# Mutating a nanobody against a Rhodococcus TetR/AcrR family regulator

The target was a TetR/AcrR family transcriptional regulator from Rhodococcus.

Target sequence: MNSVEDSAGRPRTRANANRGRILDAAMTCFAADPDASMDDVARAAGVVRRTVYAHFPNREALVDGLSDEASAALADVLDHPEPDDPAVALAVGALRTWPVGDRFRMLLSFARKEVGDHRIAELIAPVRTRTVDVVERGRDSGLFPAYLPTAVLVGMMEGLTMSVLEQANFGLVRDDGESMALGVLVLAGVPVDRSPDVLDDARRWVVSAHGRDDRRGDPRGTEINAVKGANAQR

Starting nanobody, numbered sequentially along the chain: DVQLQESGGGLVQAGGSLRLSCAASGSISSFLSVGWWRQAPGKEREFVARISSGGRTRLADSVKGRFTISIDSAENTLALQMNRLKPEDTAVYYCFADGEAYYWGQGTQVTVSS

The predicted pose of the binder on its target:
Amino acid sequence: MNSVEDSAGRPRTRANANRGRILDAAMTCFAADPDASMDDVARAAGVVRRTVYAHFPNREALVDGLSDEASAALADVLDHPEPDDPAVALAVGALRTWPVGDRFRMLLSFARKEVGDHRIAELIAPVRTRTVDVVERGRDSGLFPAYLPTAVLVGMMEGLTMSVLEQANFGLVRDDGESMALGVLVLAGVPVDRSPDVLDDARRWVVSAHGRDDRRGDPRGTEINAVKGANAQR
Amino acid sequence: DVQLQESGGGLVQAGGSLRLSCAASGSISSFLSVGWWRQAPGKEREFVARISSGGRTRLADSVKGRFTISIDSAENTLALQMNRLKPEDTAVYYCFADGEAYYWGQGTQVTVSS
Repeated sequence: MNSVEDSAGRPRTRANANRGRILDAAMTCFAADPDASMDDVARAAGVVRRTVYAHFPNREALVDGLSDEASAALADVLDHPEPDDPAVALAVGALRTWPVGDRFRMLLSFARKEVGDHRIAELIAPVRTRTVDVVERGRDSGLFPAYLPTAVLVGMMEGLTMSVLEQANFGLVRDDGESMALGVLVLAGVPVDRSPDVLDDARRWVVSAHGRDDRRGDPRGTEINAVKGANAQR
Repeated sequence: DVQLQESGGGLVQAGGSLRLSCAASGSISSFLSVGWWRQAPGKEREFVARISSGGRTRLADSVKGRFTISIDSAENTLALQMNRLKPEDTAVYYCFADGEAYYWGQGTQVTVSS
């Protein structure tokens, strides 16, 4: 909610709108031309140059602002329930993170050159931690073979993700994250002939988690909802 | 090149306790995680417990509530406290470390008599 809902210290609505417009314009500009200038961003955002520099003193600050948005989006994706089956959980994670990566893919691609691997590592650390946990669960249960150390395998999954995002920038990948998810599953050691079935299960999980809990025959748990009223009424 | 050395195994009556230790030649905190697996006669190795460098733990369902895993960073040792032992816990217990490779100890025998 970037409308002025700060009940106590609400930021100025116009200033927040300009910041958001500048970031949106930057994403559009960098998607069209990775060498786009701060002036190009100002024109695309419909603001004067001074307004851009008031929010972002330089190109690095603009990229950092985009990185902060990507980090927030990744945190939000990770705030969803995950299936018990580690293979399905791994695919669900890939499917849920793909839209964020796809949205910010030019940022990931050229930010490695401009801001370095350290900042990229910080950005993806929560996703990496979740991925490490899922791989560990699969290895501990015997579902994933331990053919590489976990950190090396997860690093390879990150490299694969970056490669698929780059192919999407070239228009060679146009799915909704299925290519990345299948690659990640195979890297984890899920047999190639079983990976499509795991992917199908992951798709159903994502739709169910977005859709409705009542698809499982639950008539809405009216009793539970009634009990929740006022916390004191149970 | 990393050496892991288990100690503390032995024979114990059902319901008893044992504490296993694992000493590492390198810093335990430098690994992604360390833990314990076990292998009963005629069975494949099975997971027992893992602790990550950040302190998060996972235990196999069969040992939850009975076993506790911990690291003493100052002593550079990994421990497994095993309480309320059952004959089914009889196995060779292996220390492992997940780092630049998977490292395994030599194993220590735990035998739980009925």

Nothing here was measured, and every structure and outcome came from a structure prediction model.

## 1. Aspartate in place of Tyr102

With aspartate in place of Tyr102 in CDR3, the nanobody came out far behind the starting design in the prediction. The tyrosine had rested against the target's Ala146 and Pro149 and hydrogen-bonded to its Thr150. The variant could not be placed reliably, perhaps because a short, charged side chain was a poor cover for that nonpolar patch.

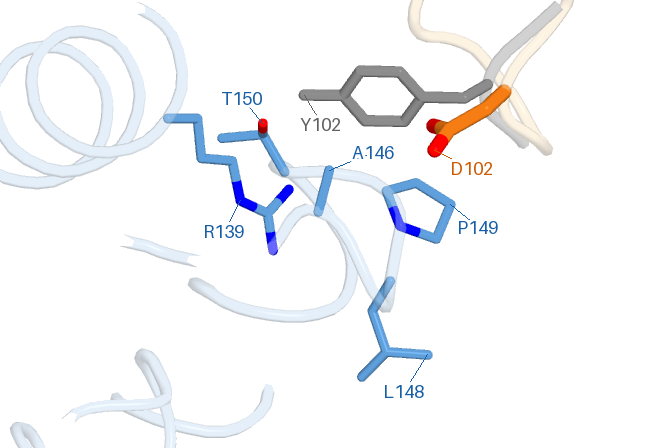
Aspartate (orange) in place of Tyr102 (gray), overlaid on the earlier pose, with target Arg139, Ala146, Leu148, Pro149 and Thr150 in blue. Dashes in these pictures mark polar contacts in a single prediction; the text follows the consensus of the predictions, so the two can differ.

## 2. Histidine in place of Asp98

Histidine in place of Asp98, also in CDR3, made the design much less likely to bind, by the model. The aspartate had hydrogen-bonded to both the backbone and the side chain of target Thr150. No trustworthy pose emerged with histidine, whose bulkier ring probably could not reproduce that pairing.

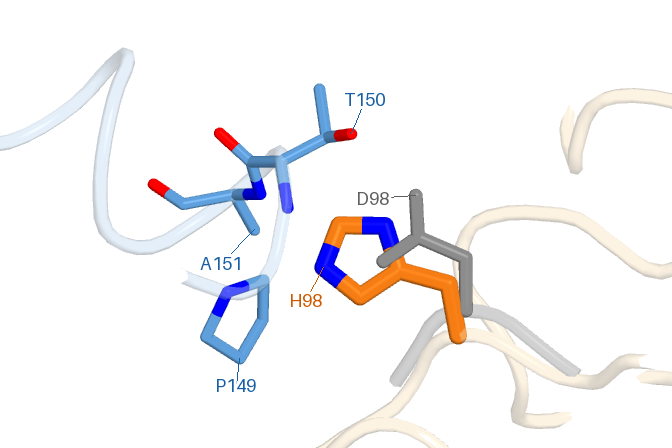
Histidine in place of Asp98, superposed on the earlier pose beside target Pro149, Thr150 and Ala151.

## 3. Lysine in place of Arg56

Lysine in place of Arg56 in CDR2 ranked higher than the start, and this variant became the working design. Arginine had lain against target Asp133 and formed salt bridges to both Asp133 and Glu136. Lysine kept only the bridge to Asp133. A positive charge still suited this acidic stretch of helix, but the contacts did not explain the gain.

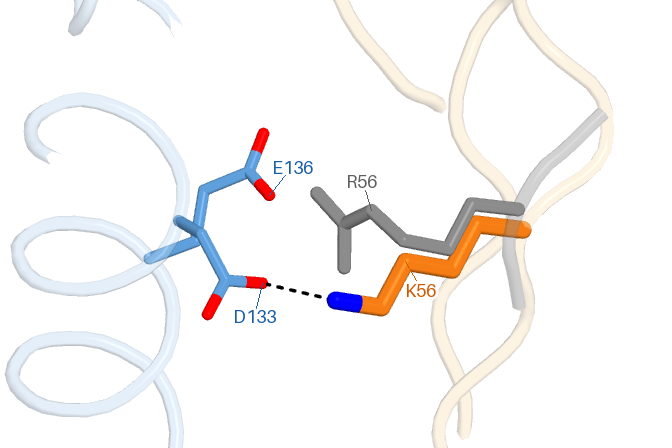
Lysine in place of Arg56, with target Asp133 and Glu136.

## 4. Arginine in place of Leu32

Arginine in place of Leu32 in CDR1 was expected to hurt badly and was not kept. Leucine had nestled against Val132 and Thr150 of the target, whose methyl groups make natural partners for a hydrocarbon side chain. The model found no convincing arrangement with arginine, which was plausibly too long and polar for the spot.

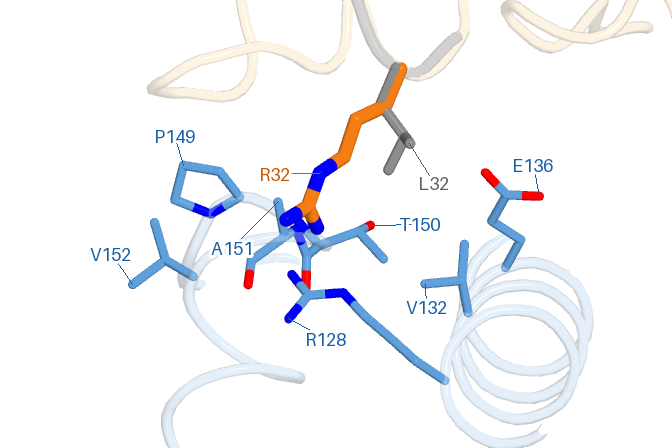
Arginine in place of Leu32, overlaid on the earlier pose among target residues including Val132, Glu136 and Thr150.

## 5. Isoleucine in place of Asp98

Isoleucine in place of Asp98 ranked far lower than the working design. There the aspartate sat near the like charge of target Glu136 while keeping its hydrogen bonds to Thr150. Isoleucine would remove that repulsion, but its side chain cannot hydrogen-bond, and the variant had no dependable pose. The bonds seemed to be worth more than any relief of charge.

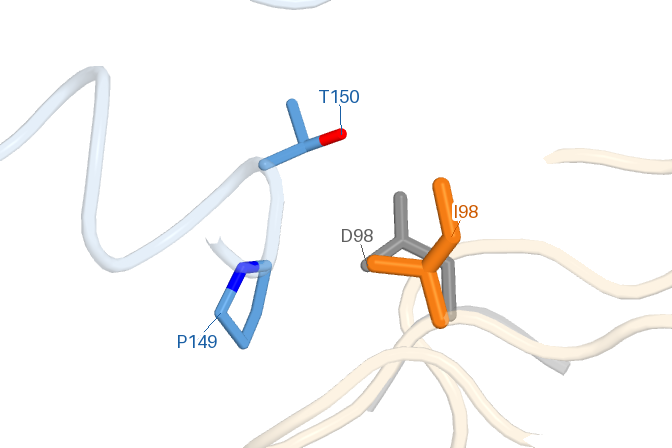
Isoleucine in place of Asp98, set on the earlier pose next to target Pro149 and Thr150.

## 6. Asparagine in place of Leu32

The modelled interaction got much weaker with asparagine in place of Leu32. Where leucine had covered target Val132 and Thr150, the variant's placement was too uncertain to assign contacts. Asparagine is close to leucine in size, so this step suggested that the position needed nonpolar character as well as a suitable volume.

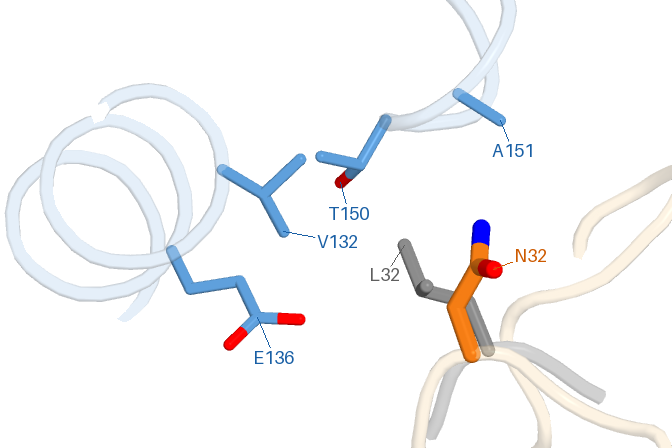
Asparagine in place of Leu32, with target Val132, Glu136, Thr150 and Ala151.

## 7. Leucine in place of Tyr102

Leucine in place of Tyr102 came out ahead in the prediction and joined Lys56 in the working design. Just before this step, the tyrosine had leaned on target Arg139 and Ala146, with a hydrogen bond to Arg139. Leucine gave up Arg139 and settled against Ala146, Leu148 and Pro149 of the target loop. Nearby, the nanobody's Asp98 gained close contact with target Thr150 and no longer sat beside Glu136.

Read alongside the aspartate mutation at 102, this suggested that a hydrophobic fit to the loop mattered more than tyrosine's hydrogen bond.

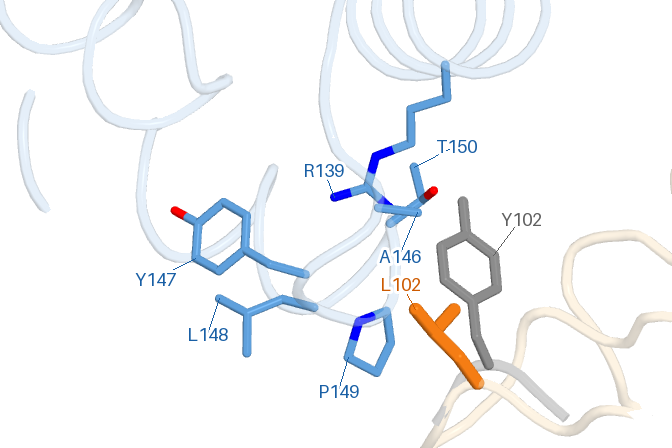
Leucine in place of Tyr102, with target Arg139 and the stretch from Ala146 to Thr150.

## 8. Arginine in place of Leu32, alongside Leu102

Arginine in place of Leu32, now in the design carrying Leu102, again ranked far lower. This time the contacts could be read: arginine touched target Val132 and Thr150, as leucine had, and added a salt bridge to Glu136. Elsewhere, the nanobody's Asp98 gained a bridge to target Arg139 and contact with Pro149, its Leu102 reached target Tyr147, and its Arg58 lost contact with target Arg137.

The added contacts did not rescue the mutation. One reading is that partly burying a charge on a nonpolar surface cost more than the salt bridges returned.

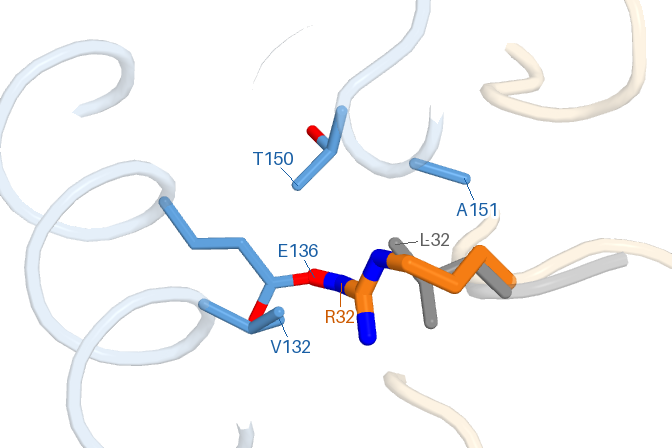
Arginine in place of Leu32, with target Val132, Glu136, Thr150 and Ala151.

## 9. Lysine in place of Arg50

Lysine in place of Arg50 in CDR2 left the design less likely to bind, by the model, so arginine stayed. Both residues lay against target Glu136 and bridged to Glu136 and Asp140, and lysine also pressed on Asp140. The nanobody's Leu102 picked up target Tyr147, while its Asp98 gained a bridge to target Arg139 but came near Glu136 again.

That repulsion may have contributed, or arginine's broad guanidinium group may have engaged the two carboxylates better. The contacts alone did not settle it.

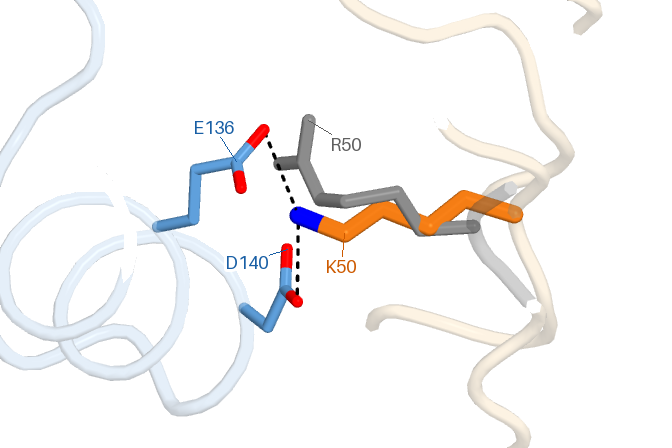
Lysine in place of Arg50, with target Glu136 and Asp140.

## 10. Serine in place of Asp98

Serine in place of Asp98 fell far behind the working design in the prediction. Aspartate had fitted closely against target Thr150, bonding to its backbone and side chain, whereas the serine variant could not be positioned with confidence. Serine can hydrogen-bond, but it presumably lacked the reach, charge or paired oxygens of a carboxylate.

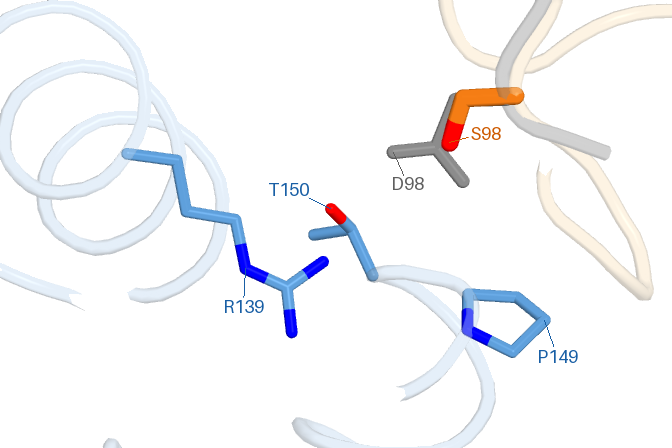
Serine in place of Asp98, superposed on the earlier pose with target Arg139, Pro149 and Thr150.

## 11. Serine in place of Gly99

Serine in place of Gly99 in CDR3 ranked about level with the working design and was not adopted. Glycine and serine each only grazed target Pro149. A hydrogen bond appeared between the nanobody's Ser52 and target Glu136, with no evident benefit.

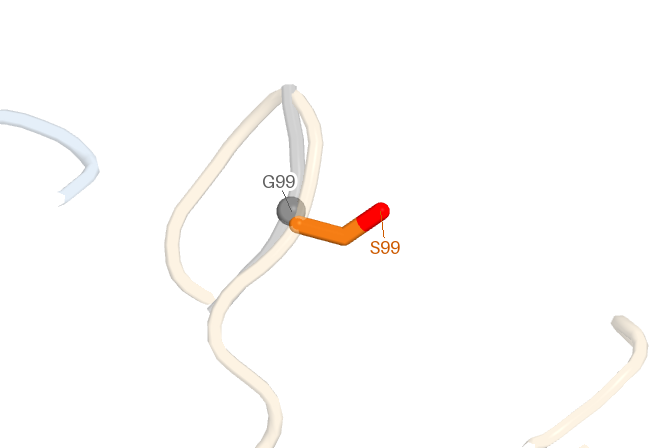
Serine in place of Gly99, with no target residue near enough to draw.

## 12. Arginine in place of Ala101

Arginine in place of Ala101 in CDR3 left the modelled interaction essentially unchanged, and alanine stayed. Neither residue did more than brush target Pro149, which probably explained why so large a change in size and charge was tolerated.

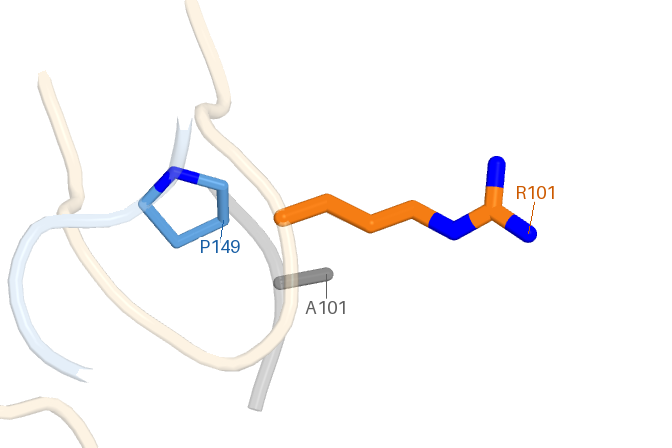
Arginine in place of Ala101, with target Pro149.

## 13. Histidine in place of Arg50

Histidine in place of Arg50 was expected to hurt a great deal. Arginine had formed salt bridges with target Glu136 and Asp140, and with histidine the model reached no reliable complex. Being shorter and mostly uncharged at neutral pH, histidine probably could not hold those acids. That fitted the smaller setback with lysine, which had kept both bridges.

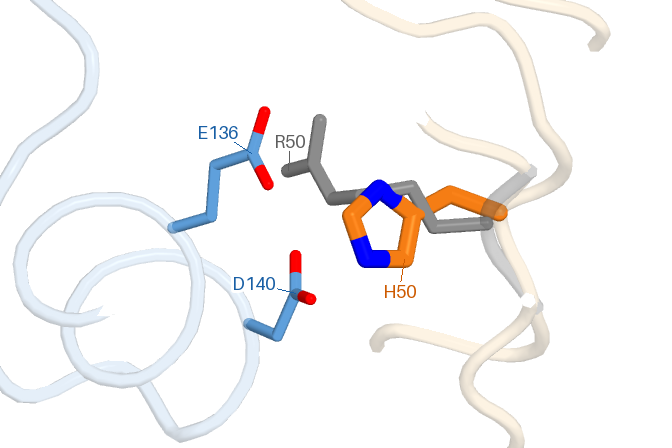
Histidine in place of Arg50, overlaid on the earlier pose beside target Glu136 and Asp140.

## 14. Threonine in place of Glu100

Threonine in place of Glu100 in CDR3 made little difference to the prediction and was not carried forward. Both residues had only glancing contact with target Pro149, so the negative charge here appeared to contribute little.

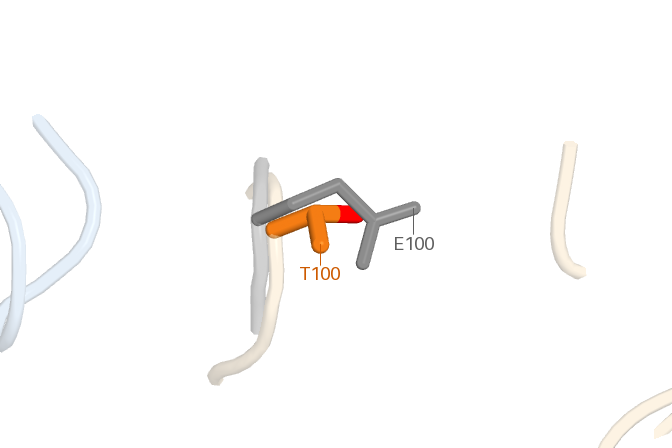
Threonine in place of Glu100, with no target residue close enough to show.

## 15. Alanine in place of Gly99

With alanine in place of Gly99, the design ranked about the same, and glycine was retained. Like glycine, alanine scarcely met target Pro149. The hydrogen bond from the nanobody's Ser52 to target Glu136 appeared as it had with serine, again without a clear effect.

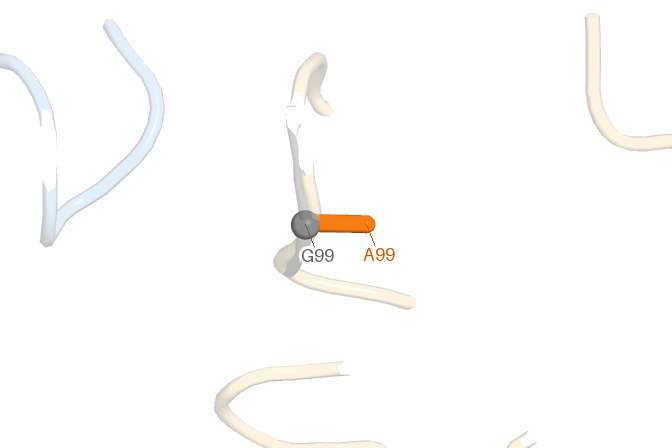
Alanine in place of Gly99, with no target residue within drawing range.

## The final design and what the target favored

The best design carried lysine in place of Arg56 and leucine in place of Tyr102. It ranked far higher than the start, and its interface was predicted with confidence.

Final sequence: DVQLQESGGGLVQAGGSLRLSCAASGSISSFLSVGWWRQAPGKEREFVARISSGGKTRLADSVKGRFTISIDSAENTLALQMNRLKPEDTAVYYCFADGEALYWGQGTQVTVSS

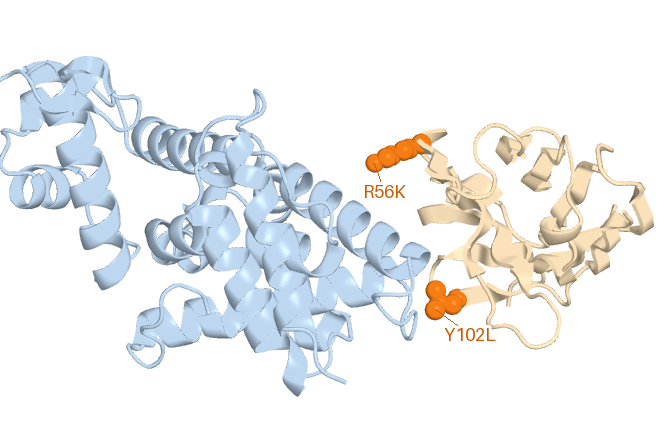
The whole final complex, with the target in pale blue, the nanobody in pale orange, and its Lys56 and Leu102 side chains as orange spheres.

Along the target's helical face bearing Asp133, Glu136 and Asp140, the predictions favored long, positively charged side chains. The choice depended on position: arginine did best at nanobody position 50, bridging Glu136 and Asp140, while lysine did better than arginine at 56, opposite Asp133. The nanobody's Arg58 also bridged to target Asp140, and its framework residues Trp37 and Phe47 lay against the same aspartate, though none of these three was mutated.

On the nonpolar patches, the predictions favored leucine, at 32 against target Val132 and Thr150 and at 102 against target Ala146, Leu148 and Pro149. At 98 they favored aspartate, hydrogen-bonded to target Thr150, over histidine, isoleucine or serine by a wide margin.

By the model, the things to avoid were polar or charged residues at 32, a negative charge at 102, and the loss of Asp98 or Arg50. The mutations tried at 99 to 101, on the fringe of the interface, were expected neither to help nor to hurt.